# Designing a minibinder for a DUF342 domain-containing protein

How do you cover a greasy surface that is lined with charges? The helical site on this target, a DUF342 domain-containing protein from Desulfovibrionaceae, sets leucine, valine and phenylalanine among acidic and basic side chains. A binder must bury the former without leaving the latter stranded, cut off from both water and partners.

Target sequence: MTNADESKSVSPVEQGEKRLSDDVNVLEAEVAQMTLEREKAIQSIRDLREAEDPVKKIYHHEEIFQAQQLKLRLDVEIKFRTNKINRINLGMEEMETSPGLSKGFLF

Starting binder, 76 residues: SSLKEIIEEIAEELGEEPDEVALEIFESAERIAKRIIRKAKKAGASKRKIRRLIEIADRFMEELGFALIEAVEELQ

The two are predicted to dock like this:
């Protein structure tokens, strides 16, 4: 990789490269890790807010913002993966030709 | 107006943080996408059409998710 990727030119993701694994085990591991990171971000926001003291002019605006951004990214990325896991699992059941399951796909 | 301006205005009106507004928009769009696909299933759409609708929804949600993340980042 070169510094050109840092210039915000067309990135591999924007060129349609696969971002998410097709392996359910990999996806599940990623969700598990992202879920732990999400909980840490939530706790950091809580702790930072409790540590603020307007009387002493102690604020953590930048740190709280960064944790909120991280939480948003994790929420979105977790959803992408859980939806893909559901699609893969439903597709596998449909290929086994179960009569009741062949009529529905989950989003 | 731009997506970031829309998020900012909603956040101010509701007294919510911009990242919370963005997540609400994302989750609402997800519910709408699921509803559209469910309606197509009930209307008898073929398995091939349903699979294509799911792929379209997946791309839409990905693009929306990244646009929301970027918009919130630009506000702060």
């Amino acid at each position: 990789m070169t510094n050109a990727d840092e210039s915000k030119s067309v990135s591999p993701v924007e060129q349609g490269e696969k971002r998410l694994s097709d392996d359910v085990n990999v996806l599940e591991a990623e969700v598990a890790q992202m879920t732990l990171e999400r909980e840490k971000a939530i706790q950091s926001i809580r702790d930072l807010r409790e540590a603020e003291d307007p009387v002493k002019k102690i604020y953590h605006h930048e740190e709280i913002f960064q944790a909120q951004q991280l939480k948003l990214r994790l929420d979105v990325e977790i959803k992408f993966r859980t939806n893909k896991i559901n699609r893969i699992n439903l597709g596998m059941e449909e290929m086994e030709t179960s009569p009741g399951l062949s009529k529905g796909f989950l989003f | 107006s731009s997506l970031k301006e829309i998020i900012e205005e909603i956040a101010e009106e509701l007294g919510e943080e911009p990242d919370e507004v963005a997540l609400e928009i994302f989750e609402s769009a997800e519910r709408i996408a699921k509803r559209i696909i469910r309606k197509a299933k009930k209307a008898g759409a073929s398995k091939r059409k349903i699979r294509r609708l799911i792929e379209i929804a997946d791309r839409f949600m990905e693009e929306l998710g990244f646009a929301l993340i970027e918009a919130v980042e630009e506000l702060q």

All structures and binding outcomes here are computed, not measured. Each round changes the running best, initially the starting binder, and the changes carry forward only if predicted binding improves.

## The faces of binder helices 2 and 3

Round 1 makes L23W, E62F and E73F. Binder L23 rests on target D75, binder E62 pairs with target R19 and touches F80, and binder E73 grazes target F65, Q69 and R73. The binder bearing these changes is predicted to engage the target less tightly than the running best does. W23 spreads over target L72, D75, V76 and K79, F62 meets V13, G16 and F80, and F73 meets Q69. The added bulk may not repay the lost salt bridge and the packing lost elsewhere.

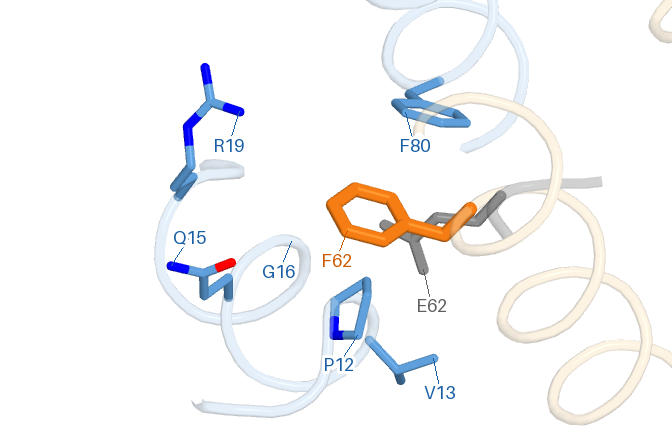
Binder E62F near target V13, G16, R19 and F80, with the old side chain gray, the new one orange and target residues blue. Only one of the repeated predictions is pictured each time, with dashes for its possible hydrogen bonds; the text follows the consensus of the predictions, so the two can differ.

Round 2 brings K34I, I54V and F66W. Binder K34 lies against target F107, I54 against F105, and F66 against R19 and F80. Modelled affinity decreases. I34 keeps target F107, V54 reaches L106 and F107, and W66 covers E77 and F80. The binder shifts, losing its links from E30 to target N83 and from E62 to R19, perhaps to make room for tryptophan.

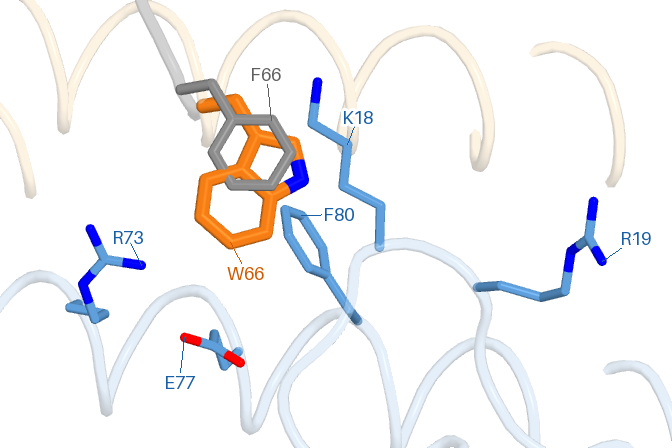
Binder F66W near target R19, E77 and F80.

Round 3 pairs L23Y, at the contact with target D75, with K47M, where the lysine has no steady partner. Carrying both, the binder is expected to attach with about equal firmness. Y23 adds target L72, while M47 finds nothing. There seems to be room for a ring at position 23, but little reward.

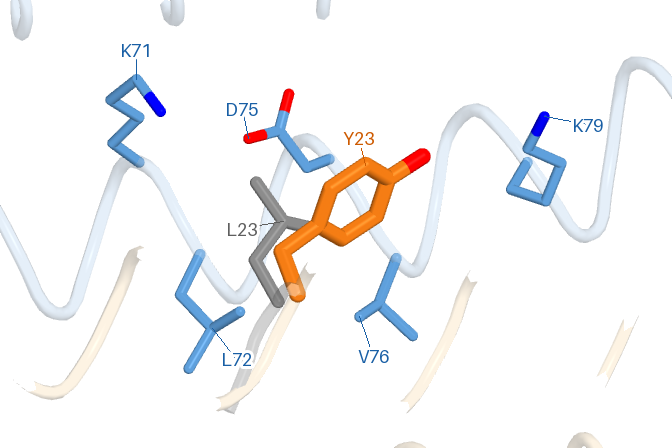
Binder L23Y near target L72 and D75.

Round 4 combines L23Y with R51E and E73F. Binder L23 touches target D75, R51 leans on F105, and E73 skims F65, Q69 and R73. By prediction, this is likely a poorer binder than the running best. Y23 and F73 repeat their earlier contacts, and E51 has no steady partner. Since L23Y was tolerated in round 3, suspicion falls on the other two.

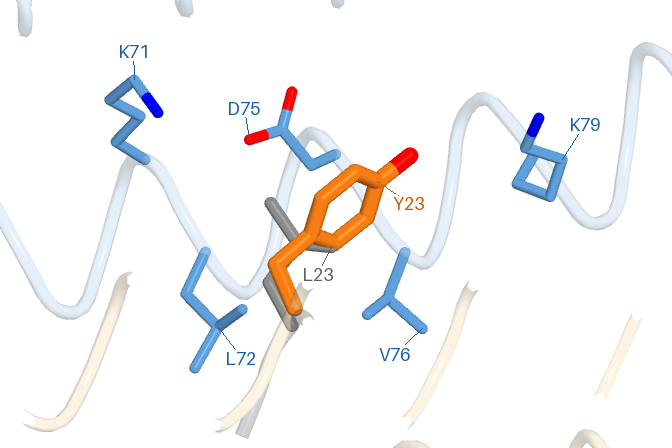
Binder L23Y beside target K71, L72 and D75.

Round 5 makes I54V, D58A and F66Y. Binder I54 touches target F105, D58 forms a salt bridge with R87, and F66 sits on R19 and F80. What these produce is tighter predicted binding, and this becomes the running best. V54 meets target R87 and F107, while A58 only brushes R87. Y66 packs against target E77 and F80 and hydrogen-bonds to E77. Tyrosine plausibly suits this mixed patch, offering a ring to the phenylalanine and a hydroxyl to the carboxylate, though no change is isolated.

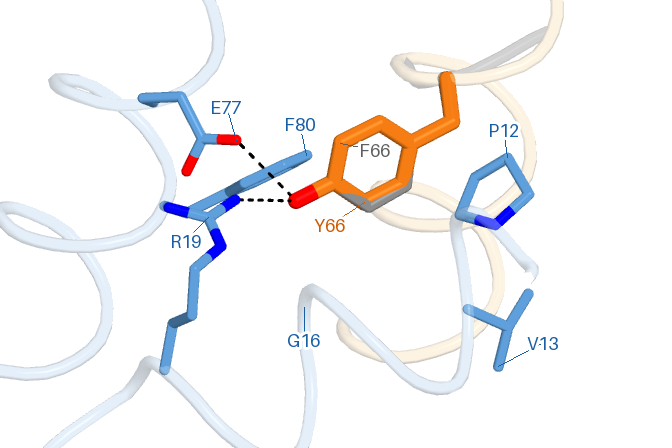
Binder F66Y near target R19, E77 and F80.

## The charged and aromatic contacts

Round 6 makes E30L and E73D. Binder E30 pairs with target K79 and hydrogen-bonds to N83, and binder E73 now pairs with target R73. This binder is predicted to engage the target far less tightly. It shifts, placing L30 on target F65 and Q69 and D73 against R87. Leucine cannot make glutamate's polar bonds and aspartate has a shorter reach, so either change could disturb the alignment.

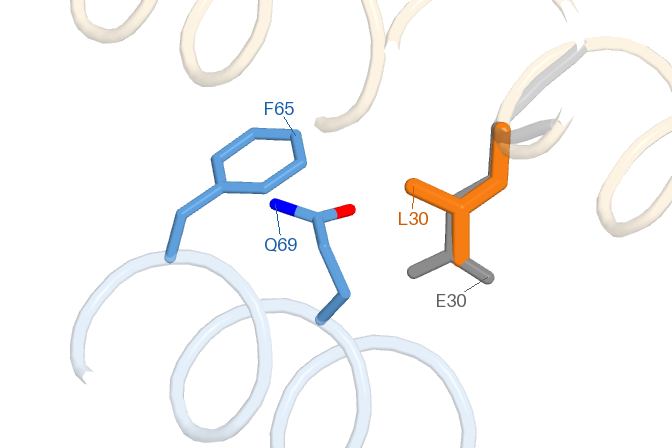
Binder E30L near target F65 and Q69, with the old binder overlaid on the new pose.

Round 7 introduces K41M, K47F and R51V, replacing basic residues that currently lack steady target contacts. Computed affinity falls relative to the running best. M41 reaches target L101, F47 grazes it, and V51 stays unengaged. These contacts do not explain the decline.

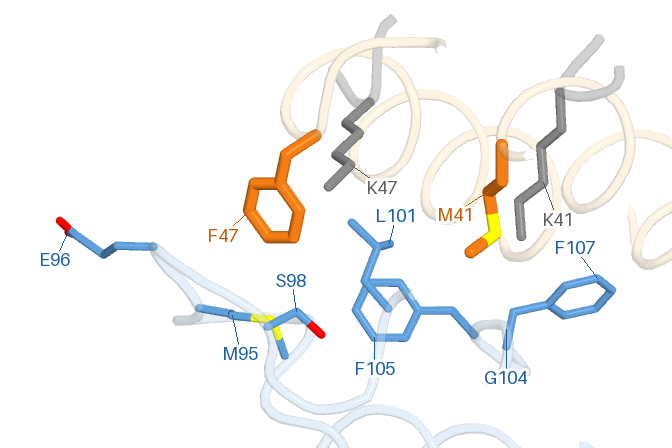
Binder K41M and K47F near target E96, L101 and F105.

Round 8 makes E17H, F26M and E62M. Binder E17 pairs with target R49, F26 covers V76, K79 and F80, and binder E62 touches F80. Carrying these, the binder is expected to attach less firmly. H17 merely brushes target Q68, M26 keeps only K79, and M62 meets target G16, E17 and F80. Losing the ring's hydrophobic coverage is a plausible cause, as is the broken salt bridge.

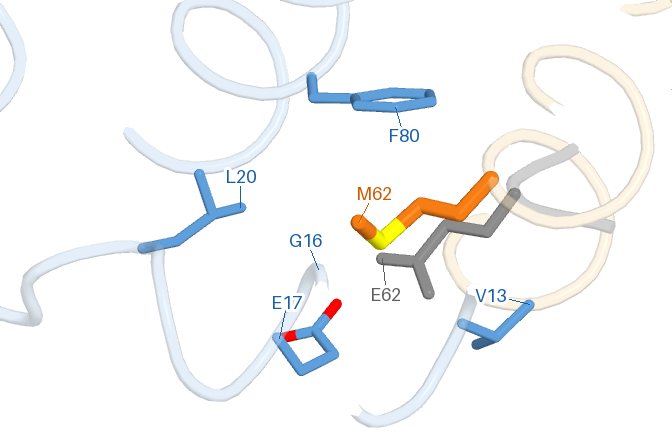
Binder E62M near target G16, E17 and F80.

## The rim and the middle of the interface

Round 9 pairs D19S with E55L. Binder D19 lies on target Q68 and L72, while E55 has no steady partner. The model makes this likely a better binder, and it becomes the running best. S19 keeps the same neighbours and L55 grazes target R87. Binder E17 also gains target Q68, and K34 gains L106. A small neutral residue may be cheaper to hold beside leucine than a carboxylate is.

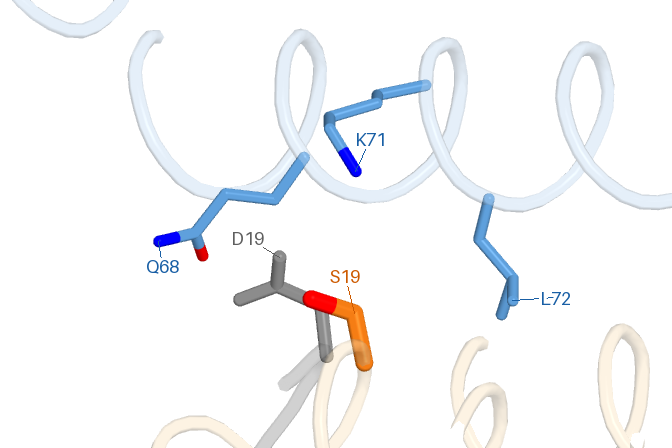
Binder D19S near target Q68, K71 and L72.

Round 10 makes E30Y, V54I and L55E. Binder E30 touches target F107 alongside its bonds to K79 and N83, V54 meets R87, L106 and F107, and L55 skims R87. The result is weaker predicted binding. Y30 preserves the hydrogen bond to target N83 but cannot form the salt bridge, I54 loses L106, and E55 disengages. The charge at position 30 may matter, although the two reversions could also contribute.

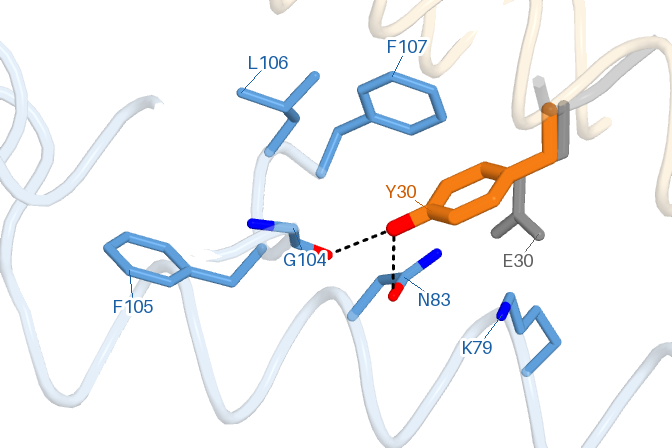
Binder E30Y near target K79, N83 and F107.

Round 11 makes F26K, K47M and I69D. Binder F26 covers target V76, K79 and F80, and K47 grazes E94. Binder I69 packs against target L72, R73 and V76, with a backbone hydrogen bond to Q69. This binder is predicted to engage the target far less tightly. No reliable pose emerges, so new contacts cannot be described. Placing two charges against the hydrophobic centre is the likely problem, given that K47M was tolerated earlier.

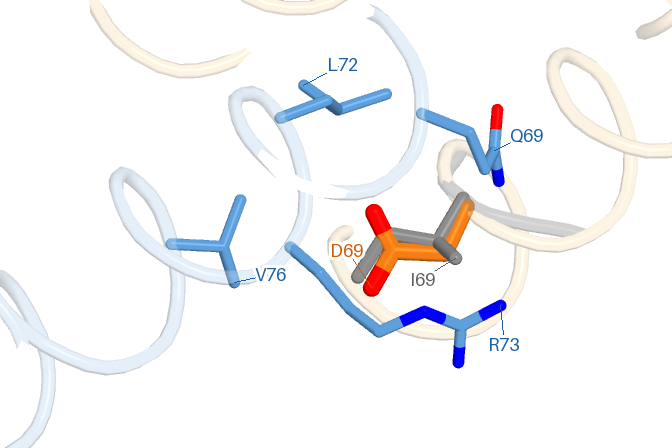
Binder I69D near target L72, R73 and V76, with the variant overlaid on the earlier design's pose.

Round 12 brings K34A, G65L and E73D. Binder K34 touches target L106 and F107, G65 lies just within reach of V76 and F80, and E73 pairs with target R73. Modelled affinity drops sharply. The binder docks differently, with A34 unengaged, L65 on target L72 and V76, and D73 bonded to K79 and N83. Leucine may not fit where glycine allowed close approach. E73D is also suspect, since both variants containing it move.

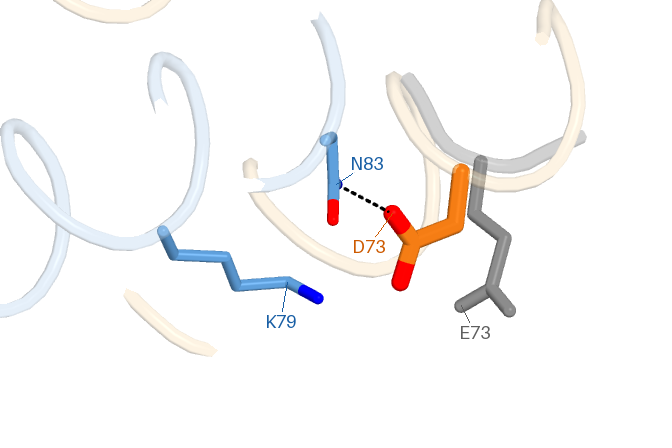
Binder E73D near target K79 and N83, with the old binder overlaid on the new pose.

## Around target F107

Round 13 makes A33L, A58D and E62Q. Binder A33 touches target F107, A58 brushes R87 and F107, and E62 rests on F80. The binder is expected to attach about as firmly as before. L33 and Q62 keep the same partners, and D58 restores the salt bridge to target R87, while binder I69 loses its backbone hydrogen bond. The restored bridge apparently offers little, unless the other changes offset it.

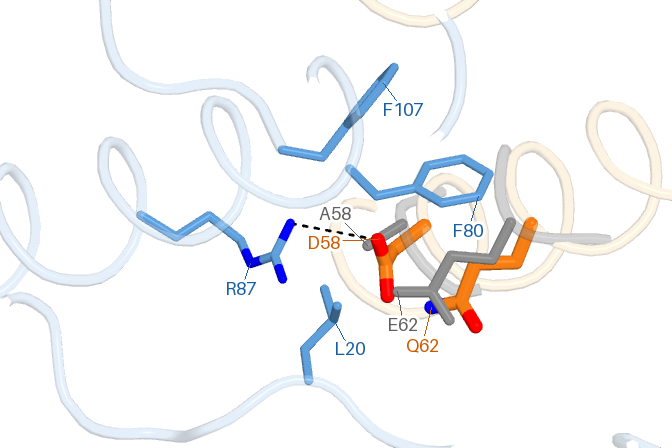
Binder E62Q and A58D near target F80, R87 and F107.

Round 14 pairs K34R with I37F. Binder K34 packs against target L106 and F107, which I37 only skims. By prediction, this is likely on par with the running best. R34 hydrogen-bonds to target N83, F37 finds no steady partner, and binder E73 loses its salt bridge. Gains and losses may roughly cancel.

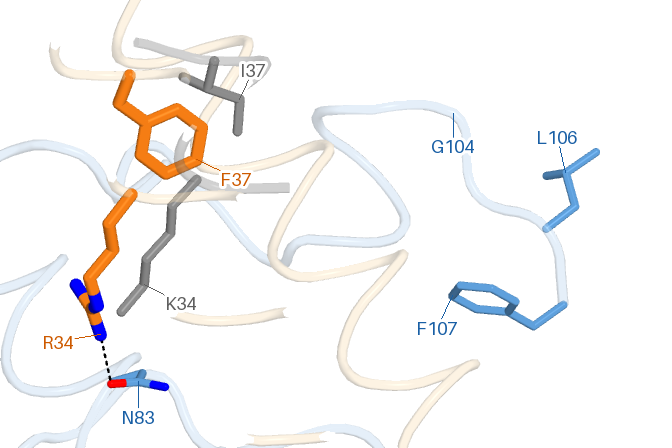
Binder K34R and I37F near target N83, L106 and F107.

Round 15 makes E27L, K34Q and R59D. Binder K34 touches target L106 and F107, while E27 and R59 have no steady partners. These changes produce tighter predicted binding and give a new running best. L27 grazes target K79, Q34 keeps F107, and D59 stays unengaged. Binder E17 loses its salt bridge and I69 its backbone hydrogen bond, so the contacts leave the gain unexplained.

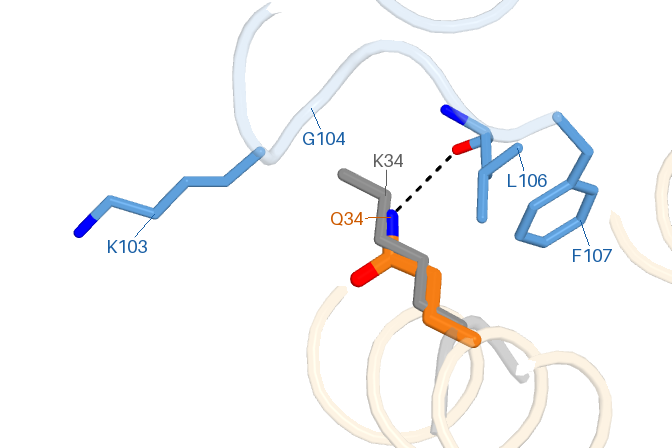
Binder K34Q near target L106 and F107.

## Around target E77 and F80

Round 16 makes the reversions A58D and Y66F. Binder A58 now packs against target F107, and Y66 touches E77 and F80, hydrogen-bonding to E77. This binder is predicted to engage the target less tightly. D58 regains target R87 and F66 returns to R19 and F80, while binder A33, A57 and M61 lose F107. Because A58D was tolerated in round 13, the missing hydroxyl is the likelier cause, though the background differs.

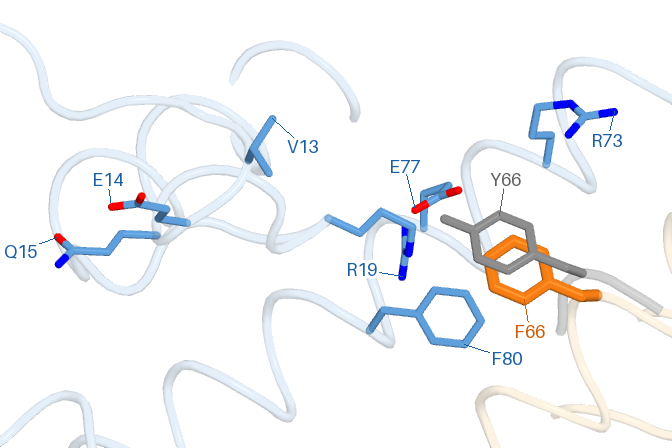
Binder Y66F near target R19, E77 and F80.

Round 17 pairs L27S with I69E. Binder L27 brushes target K79, and I69 lies across L72, R73 and V76. Computed affinity falls steeply. S27 still brushes target K79, but the binder shifts and E69 ends up near target E77. Lost hydrophobic packing would fit both acidic replacements at position 69, and here repulsion probably adds to the cost.

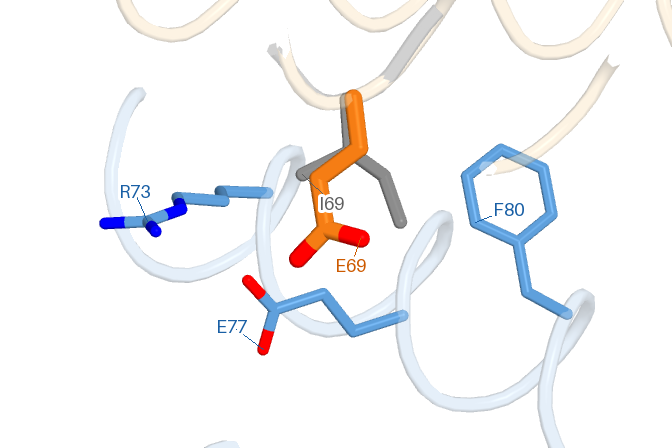
Binder I69E near target R73, E77 and F80, with the old binder overlaid on the new pose.

Round 18 makes S19N, F26Q and Y66F. Binder S19 touches target Q68 and L72, F26 covers V76, K79 and F80, and Y66 engages E77 and F80. The binder is expected to attach far less firmly. It adopts another pose, with N19 on target L20 and F80, Q26 grazing L72, and F66 unengaged. As with the earlier replacements at position 26, losing the ring probably contributes.

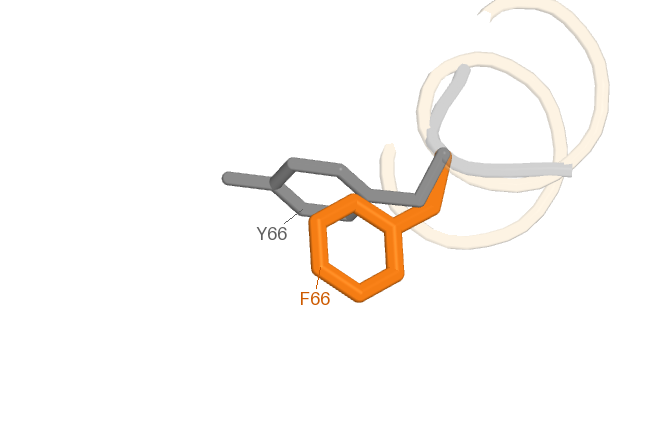
Binder Y66F, with the old binder overlaid on the new pose and no target residue near enough to draw.

## What the site asks of a binder

The best design comes from round 15 and is predicted to bind far better than the start, with a confidently modelled interface. It carries D19S, E27L, K34Q, I54V, E55L, D58A, R59D and F66Y.

Final binder: SSLKEIIEEIAEELGEEPSEVALEIFLSAERIAQRIIRKAKKAGASKRKIRRLVLIAADFMEELGYALIEAVEELQ

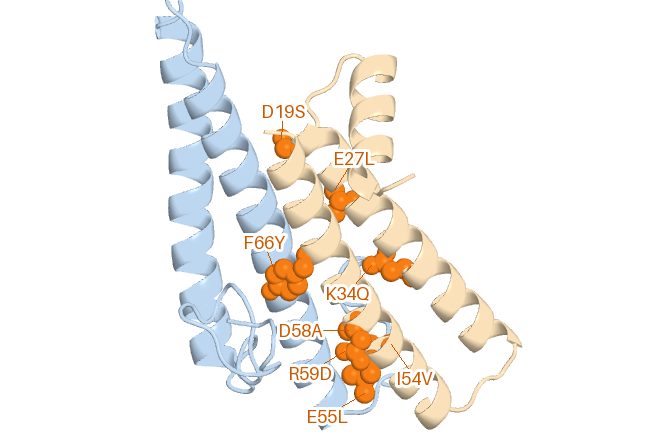
The final complex, with the target pale blue, the binder pale orange and side chains that differ from the start as orange spheres.

The predictions favor a hydrophobic centre, with binder F26 over target V76 and F80 and binder I69 over L72 and V76. Around it, they favor polar groups matched to partners: binder Y66 for target E77, binder E30 for K79 and N83, and binder E73 for R73. At the edges, they favor a small neutral residue at binder position 19, V54 against target R87, and binder A33, Q34, A57, A58 and M61 gathered around target F107.

They disfavor charged or polar replacements at binder positions 26 and 69, loss of glutamate at 30 or 73, and possibly bulk at 65. Added large hydrophobic side chains and the salt bridge to target R87 bring no evident predicted benefit. Since every round combines changes, each of these preferences remains an inference.